Reading a Two-Helix Minibinder Against a Metal-Sensing Repressor, One Substitution at a Time

Target, a metal-sensing transcriptional repressor from Lichenihabitantaceae (possibly one domain of it): MDIGAGTNNKREAAEKVAIIQRLARIEGQVRGLKQMAEGERRTLDQIQQVNAVVAALREVALLSISQEVKAQLAGMAASPAESGGDVQNLVELLRSTFRLV

Starting binder, a 78-residue minibinder: DDDDDDFEEELENLEYSMSFRKKVRKEFEEALKELRELVKGNKKYEKLVKELSETYDRKDKVSEEMFKKAIEKLKKLQ

Backbone model:
């Protein structure tokens, strides 16, 4: 966390903002989907919108996993003596990418 | 006209899925390269990382073949 002080903090803040901005857009997409379901839009049109929301969520998940993987790898490189449980955690995190595809 | 739009949309969805899988593969391979160096010399962790890599390669190959077959089927329906 505090390894590489000031530049890491700014990078982490920017990365968090990017995730939050993408999620804000997805909130709007879901709100639009709810309006479609309340109206008389055809089921096929609604499913196409669901697929768009799912794709947007997958992009957020990949971005979040990539950011966390990079952070954990940097931490392991900086503090090798503390890495025992970190390897298992990182393997499980990388395994979660299988669910995105 | 509506059939043409449905066909193009299905093909675009499949191509997106293939592109996204390549994106995941790239991120996975970059992380795996660094992780291998970090666990070098520890036989327990080297084995764990090797098993992860082998599992991923199998899943990725199956998924690629599935998408290729789906695209071939759509092109034959034109």
């Amino acid at each position: 966390m505090d390894i590489g002080a000031g530049t890491n903090n700014k990078r982490e803040a920017a990365e968090k903002v990017a995730i939050i901005q993408r999620l804000a857009r997805i909130e709007g997409q879901v709100r639009g989907l709810k309006q479609m379901a309340e109206g008389e839009r055809r089921t096929l049109d609604q499913i196409q919108q669901v697929n768009a929301v799912v794709a947007a969520l997958r992009e957020v998940a990949l971005l979040s996993i990539s950011q966390e993987v990079k952070a954990q790898l940097a931490g392991m490189a900086a503090s090798p003596a503390e890495s025992g449980g970190d390897v298992q955690n990182l393997v499980e995190l990388l395994r979660s990418t299988f669910r995105l595809v | 006209d509506d059939d043409d739009d449905d066909f193009e949309e299905e093909l675009e969805n499949l191509e997106y899925s293939m592109s996204f899988r390549k994106k995941v593969r790239k991120e996975f391979e970059e992380a795996l390269k660094e992780l291998r160096e970090l666990v070098k010399g520890n036989k327990k962790y080297e084995k764990l990382v090797k098993e992860l890599s082998e599992t991923y390669d199998r899943k990725d190959k199956v998924s690629e073949e599935m998408f290729k077959k789906a695209i071939e089927k759509l092109k034959k329906l034109q």

The structures here were computed, and every effect on binding is likewise a model's prediction, not a laboratory result.

The site on the target was mostly helical. Its middle and far end were greasy, with Leu62, Leu73, Val87, Leu90, Val91, Leu94, Phe98 and Leu100 exposed to the binder. Its near end was more polar, with Arg42, Gln48, Arg58 and Glu59. The binder's first helix ran the length of this surface: Glu9 and Tyr16 met the polar end, while Phe20, Val24, Phe28, Leu35 and Leu38 covered greasy ground. Its second helix added Tyr45, Leu48, Leu52 and Tyr56. Each step below altered the running best, which was replaced only when a new design was predicted to be better.

1. The first substitution was Glu9→Gln, near the start of the binder's first helix. Glu9 hydrogen-bonded to the target's Gln48 and lay against it. The change was predicted to be harmless, neither better nor worse, and the running best stayed as it was. Gln9 still rested on Gln48 but no longer hydrogen-bonded to it, so that bond probably contributed little.

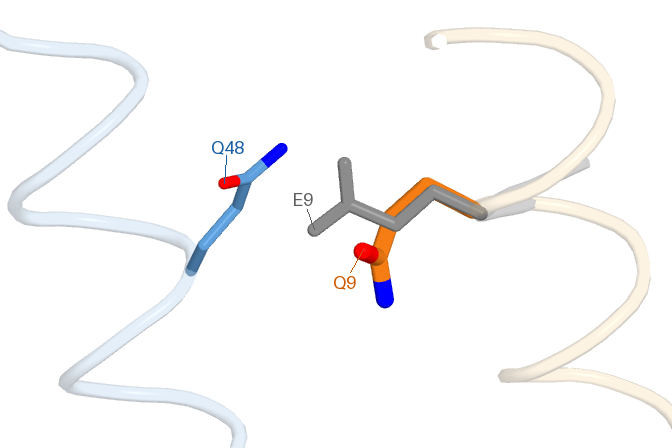
Close-up of Glu9→Gln beside the target's Gln48, with the old side chain gray, the new one orange and the target blue. Each close-up shows one of several predicted models, with close polar atoms joined by dashes; the description keeps to bonds found in a majority of the models.

2. Ser17→Arg came next, one turn of helix before Phe20. Ser17 had no steady contact with the target. The substitution was predicted to improve binding, and it became the running best. The contacts do not explain why: Arg17 sat close to the target's Arg58, a like charge that should be unfavorable, and the binder's Phe20 lost its contact with Val101.

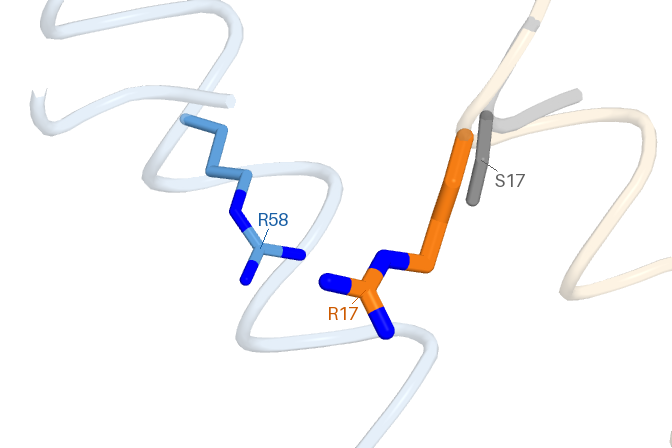
Close-up of Ser17→Arg beside the target's Arg58.

3. Tyr16→Phe removed a single hydroxyl group from the first helix. Tyr16 packed against the target's Ala55 and hydrogen-bonded to Glu59. The change was predicted to impair binding, so it was dropped. Phe16 kept the packing on Ala55 but lost the bond to Glu59. As this was the only substitution, the likely reason is that an acidic residue was left without its polar partner.

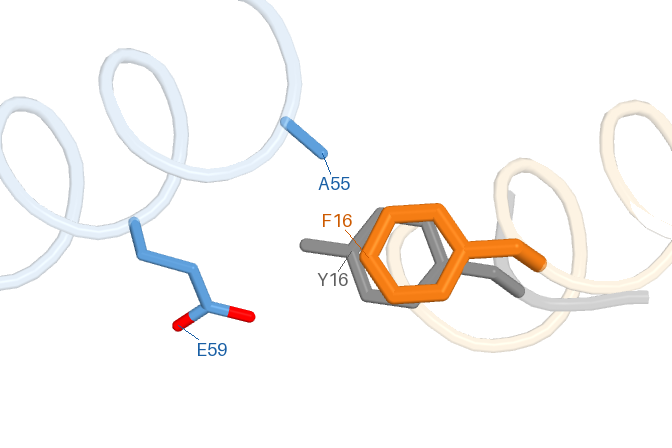
Close-up of Tyr16→Phe beside the target's Ala55 and Glu59.

4. Three substitutions were made together: Glu29→Asp + Leu48→Glu + Tyr56→Phe. Glu29 had no steady contact, Leu48 packed on the target's Val91, and Tyr56 packed on Phe98. The set was predicted to be helpful and became the running best. Phe56 now reached Val101 as well as Phe98, while Asp29 and Glu48 touched nothing steadily. Phe56's wider greasy contact may have helped, but the set does not show which change mattered.

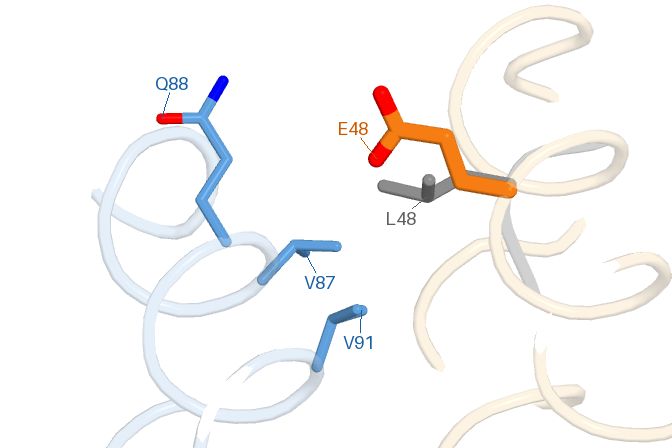
Close-up of Leu48→Glu beside the target's Val87, Gln88 and Val91.

5. The next set was Asn13→Val + Glu27→Phe + Asp60→Leu. Asn13 had no steady contact and Asp60 only grazed the target's Val101, whereas Glu27 packed on Leu62 and hydrogen-bonded to Ser66. Together they were predicted to be harmful, and the running best was kept. This happened despite new packing: Val13 on Asn51, Leu60 on Val101, and Phe27 on a broad patch including Ile65, Val69 and Leu94. Phe20 and Val24 both lost Leu100, so the bulkier side chains may have disturbed established neighbors.

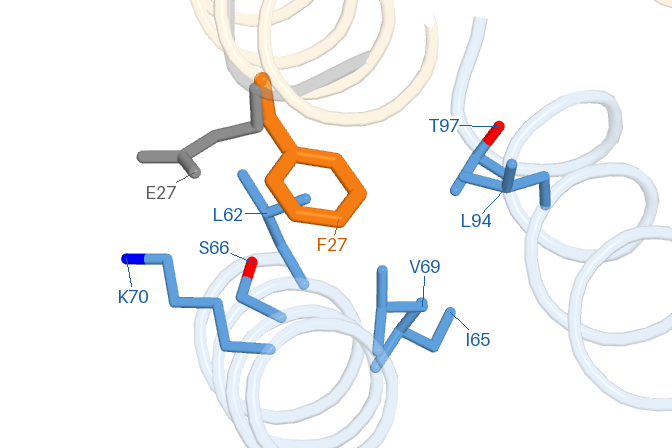
Close-up of Glu27→Phe beside the target's Leu62, Ile65, Ser66, Val69, Lys70, Leu94 and Thr97.

6. Asp2→Glu + Asp3→Glu + Lys50→Asp altered charged residues. Asp2 formed a salt bridge with the target's Arg42; Asp3 and Lys50 had no steady contact. The set was predicted to make no real difference and was not carried forward. Glu2 kept the salt bridge, and the other two positions still touched nothing steadily. Preserving the negative charge opposite Arg42 probably explains the tolerance there.

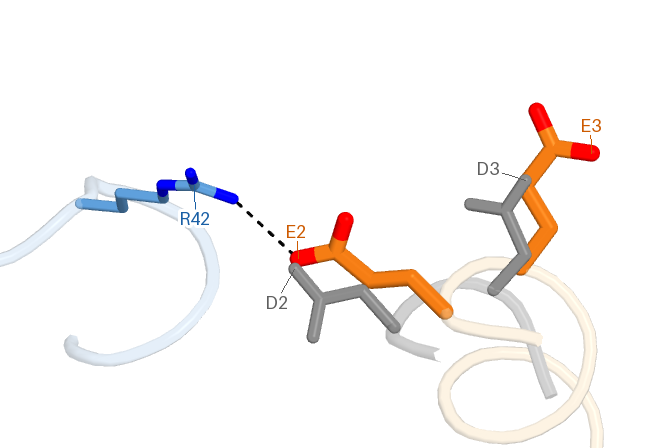
Close-up of Asp2→Glu and Asp3→Glu beside the target's Arg42.

7. Leu32→Val trimmed a first-helix residue that had no steady contact with the target. It was predicted to be neutral, leaving the running best in place. Val32 only grazed Leu94. A small change in size at a position doing little at the interface would be expected to matter little.

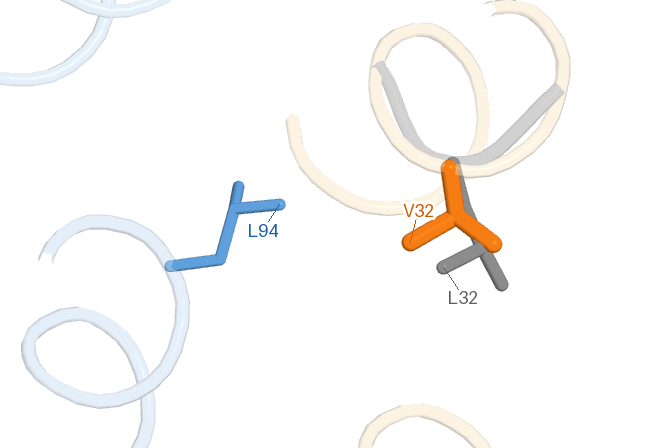
Close-up of Leu32→Val beside the target's Leu94.

8. Arg17→Gln + Glu27→Leu + Lys59→His followed. Arg17 lay near the target's Arg58, Glu27 packed on Leu62 and bonded to Ser66, and Lys59 packed on Phe98. The combination was predicted to impair binding and was rejected. Gln17 had no steady contact, Leu27 packed on Leu62, Ile65 and Ser66, and His59 stayed on Phe98. Losing the arginine favored in step 2 may have contributed, though the three effects cannot be separated.

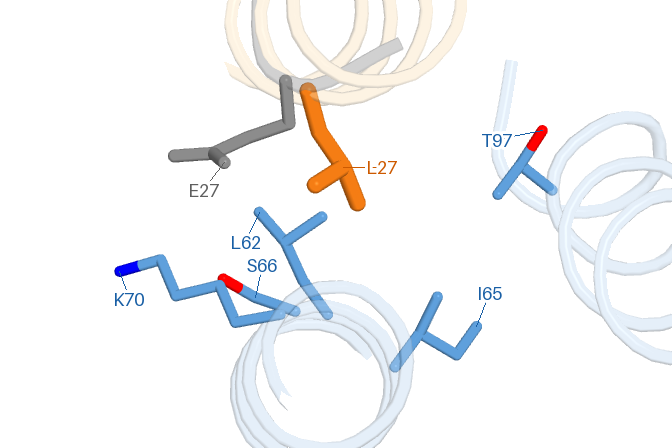
Close-up of Glu27→Leu beside the target's Leu62, Ile65, Ser66, Lys70 and Thr97.

9. Val24→His + Thr55→Val + Phe56→Leu changed both helices. Val24 packed on the target's Leu62, Leu100 and Val101, Thr55 on Phe98, and Phe56 on Phe98 and Val101. The set was predicted to be strongly harmful, and the running best stood. His24 kept only Leu62, Leu56 kept only Phe98, and Val55 held its contact. A likely factor is the polar histidine in a greasy setting, although the loss of an aromatic ring at 56 came with it.

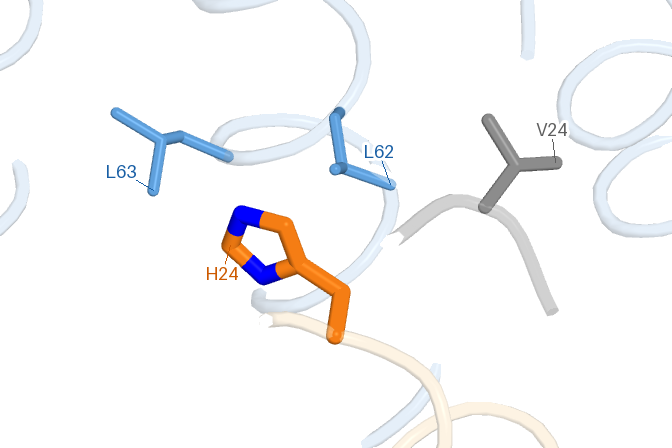
Close-up of Val24→His beside the target's Leu62 and Leu63, with the old binder laid onto the new pose.

10. Arg17→Asp + Tyr45→Ile + Phe56→Thr came next. Arg17 lay near the target's Arg58; Tyr45 hydrogen-bonded to the backbone of Gly84 and packed on Gly84 and Val87; Phe56 packed on Phe98 and Val101. Binding was predicted to be severely impaired, and the set was discarded. Asp17 did gain a salt bridge with Arg58, but Ile45 kept only Val87 and Thr56 only Phe98. The lost hydrogen bond and aromatic surface plausibly outweighed the new charge pair.

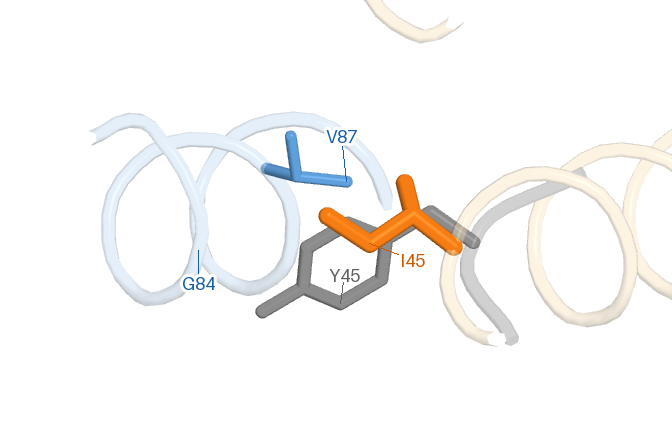
Close-up of Tyr45→Ile beside the target's Gly84 and Val87.

11. Ala31→Gln + Glu34→Gly + Val39→Ala all fell on the first helix. Ala31 packed on the target's Leu94, Glu34 on Leu73 and Val39 on Val87. The set was predicted to be harmful and was not kept. Gln31 reached Val69 as well as Leu94, but Gly34 merely grazed Leu73 and Ala39 had no steady contact. The probable cause is side chains too small to fill their places, at 34, 39 or both.

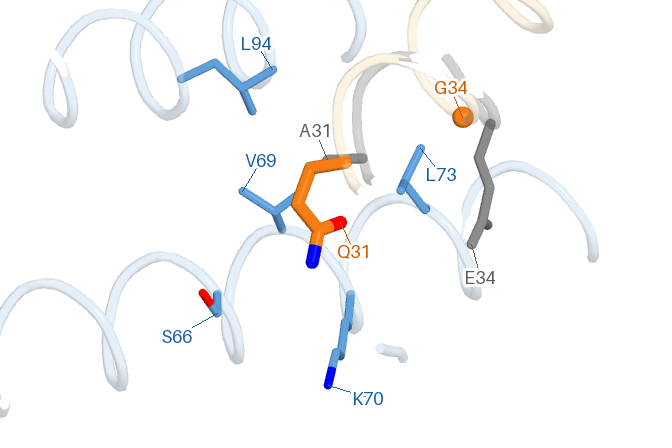
Close-up of Ala31→Gln and Glu34→Gly beside the target's Ser66, Val69, Lys70, Leu73 and Leu94.

12. Asp2→Gly + Phe28→Gln + Glu34→Met was tried next. Asp2 held its salt bridge with the target's Arg42, Phe28 packed on Leu94, and Glu34 packed on Leu73. The prediction was much weaker binding, so the running best was unchanged. Gly2 touched nothing steadily, Gln28 swapped its packing for a hydrogen bond to Thr97, and Met34 stayed on Leu73. Loss of the charge at 2 and the aromatic ring at 28 are both plausible causes.

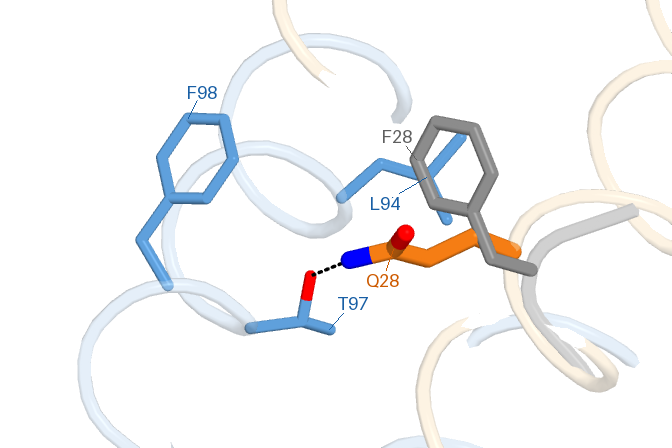
Close-up of Phe28→Gln beside the target's Leu94, Thr97 and Phe98.

13. Glu9→Ile + Lys23→Arg + Glu27→Phe combined three first-helix changes. Glu9 hydrogen-bonded to the target's Gln48, Lys23 formed a salt bridge with Glu59 and packed on Leu62, and Glu27 packed on Leu62 and bonded to Ser66. The set was predicted to improve binding and became the running best. Ile9 packed on Leu44 and Gln48, Arg23 kept the salt bridge, and Phe27 packed on Ser66 and Val69. Greasy contact between Ile9 and Leu44 is a likely contributor, but no single change can be credited.

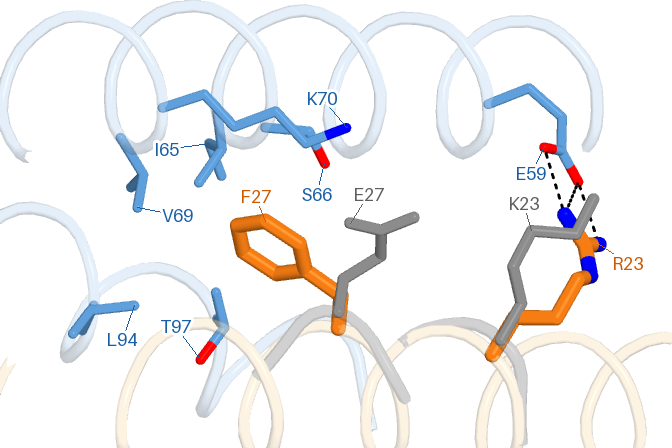
Close-up of Glu27→Phe and Lys23→Arg beside the target's Glu59, Ile65, Ser66, Val69, Lys70, Leu94 and Thr97.

14. Leu52→Ile rearranged a greasy side chain on the second helix without changing its size. Leu52 packed on the target's Val91, Leu94, Arg95 and Phe98. The substitution was predicted to be neutral, and the running best remained. Ile52 lost Phe98 but kept the other three contacts, presumably because its bulk and greasiness were similar.

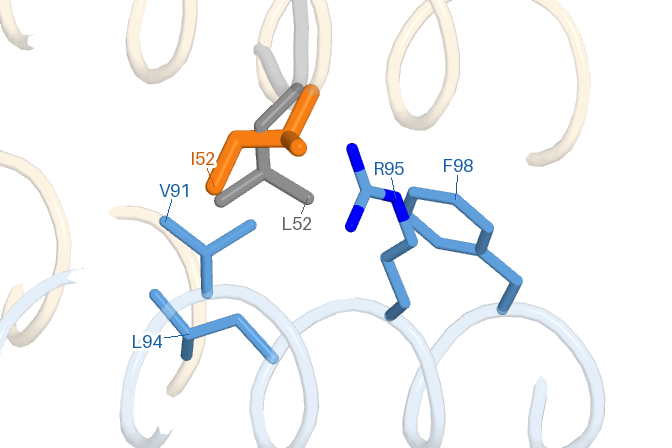
Close-up of Leu52→Ile beside the target's Val91, Leu94, Arg95 and Phe98.

15. Glu12→Gln + Phe27→Arg + Lys44→Tyr came together. Glu12 grazed the target's Gln48, Phe27 packed on Ser66 and Val69, and Lys44 grazed Gln88. The set was predicted to leave binding about level, and it was not adopted. Gln12 and Tyr44 still only grazed their neighbors, while Arg27 lightly touched Leu62 and Ser66. Position 27 may therefore lie where a greasy side chain is optional.

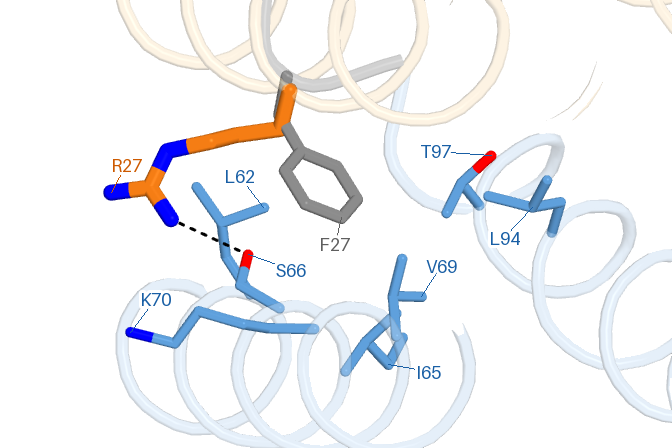
Close-up of Phe27→Arg beside the target's Leu62, Ile65, Ser66, Val69, Lys70, Leu94 and Thr97.

16. Asp2→Gln + Tyr16→Leu + Leu52→Ser followed. Asp2 paired with the target's Arg42 and packed on Leu44; Tyr16 packed on Ala55 and hydrogen-bonded to its backbone and to Glu59; Leu52 packed on Val91, Leu94, Arg95 and Phe98. The set was predicted to be harmful and was dropped. Gln2 kept only Leu44, Leu16 only grazed Ala55, and Ser52 kept only Val91. Lost polar bonds at 16 probably contributed, in line with step 3, alongside the small, polar serine.

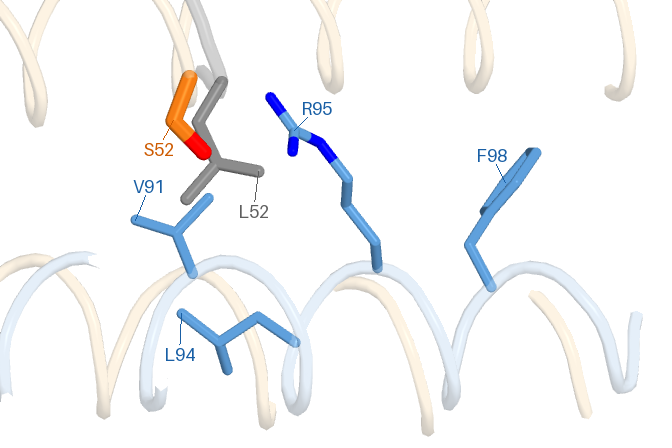
Close-up of Leu52→Ser beside the target's Val91, Leu94, Arg95 and Phe98.

17. Arg17→Tyr + Phe20→Leu + Leu52→Val was tried on the same running best. Arg17 lay against the target's Arg58 despite their like charges, Phe20 packed on Arg58, Glu59, Leu62 and Leu100, and Leu52 packed as before. The set was predicted to impair binding greatly, and the running best was retained. Tyr17 stayed on Arg58, Val52 lost Leu94, and Leu20 kept only Arg58. The smaller, non-aromatic side chain at 20 is a plausible cause, though not an isolated one.

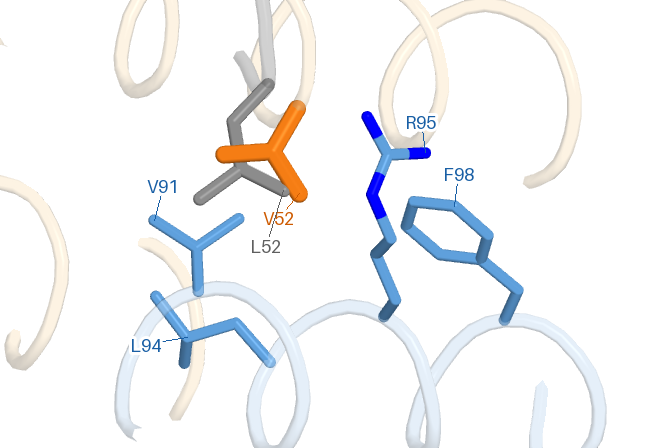
Close-up of Leu52→Val beside the target's Val91, Leu94, Arg95 and Phe98.

The best design overall was the one from step 13, predicted to be far better than the starting binder. It carried Glu9→Ile + Ser17→Arg + Lys23→Arg + Glu27→Phe + Glu29→Asp + Leu48→Glu + Tyr56→Phe.

Final binder: DDDDDDFEIELENLEYRMSFRKRVRKFFDEALKELRELVKGNKKYEKEVKELSETFDRKDKVSEEMFKKAIEKLKKLQ

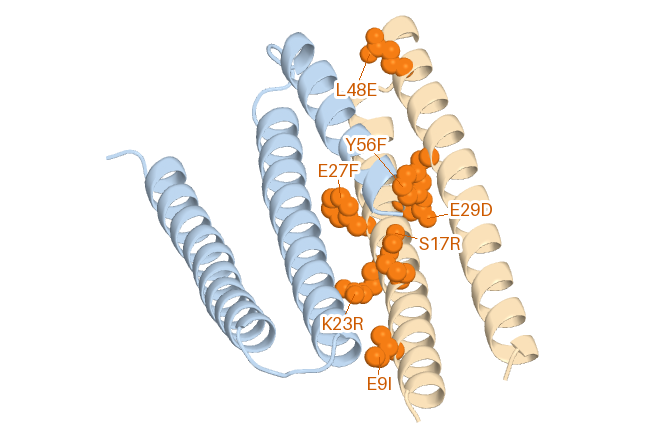
The whole final complex, with the target pale blue, the binder pale orange and the side chains that differ from the start shown as orange spheres.

What this target wanted from a binder, as far as the predictions go, was a long greasy face with a few well-placed polar groups. At the polar end, they favored an acid at position 2 opposite Arg42, since glutamate served as well as aspartate, while the sets that lost the charge fared worse. They favored tyrosine at 16, where removing the hydroxyl alone was harmful, and arginine at 17, which beat serine on its own for reasons the contacts leave open. At position 9, isoleucine against Leu44 came with an improvement, but only within a set.

Along the greasy stretch, the predictions favored keeping Phe20, Val24 and Phe28, and a phenylalanine at 56 near Phe98 and Val101. Position 52 accepted isoleucine in place of leucine; serine and valine appeared only in losing sets. Tyr45, which bonded to the backbone of Gly84, also seemed worth keeping. The evidence at 20, 24, 28, 45 and 56 came only from combined changes, so it is suggestive. Position 27 was permissive: phenylalanine appeared in both a better and a worse set, and its replacement by arginine, within another set, made little difference.

The predictions advised against putting polar or undersized side chains into the greasy stretch, and against giving up the polar partners of Arg42 and Glu59. They also cautioned against judging a change by new contacts alone, since added packing in step 5 and a new salt bridge in step 10 both accompanied weaker predicted binding.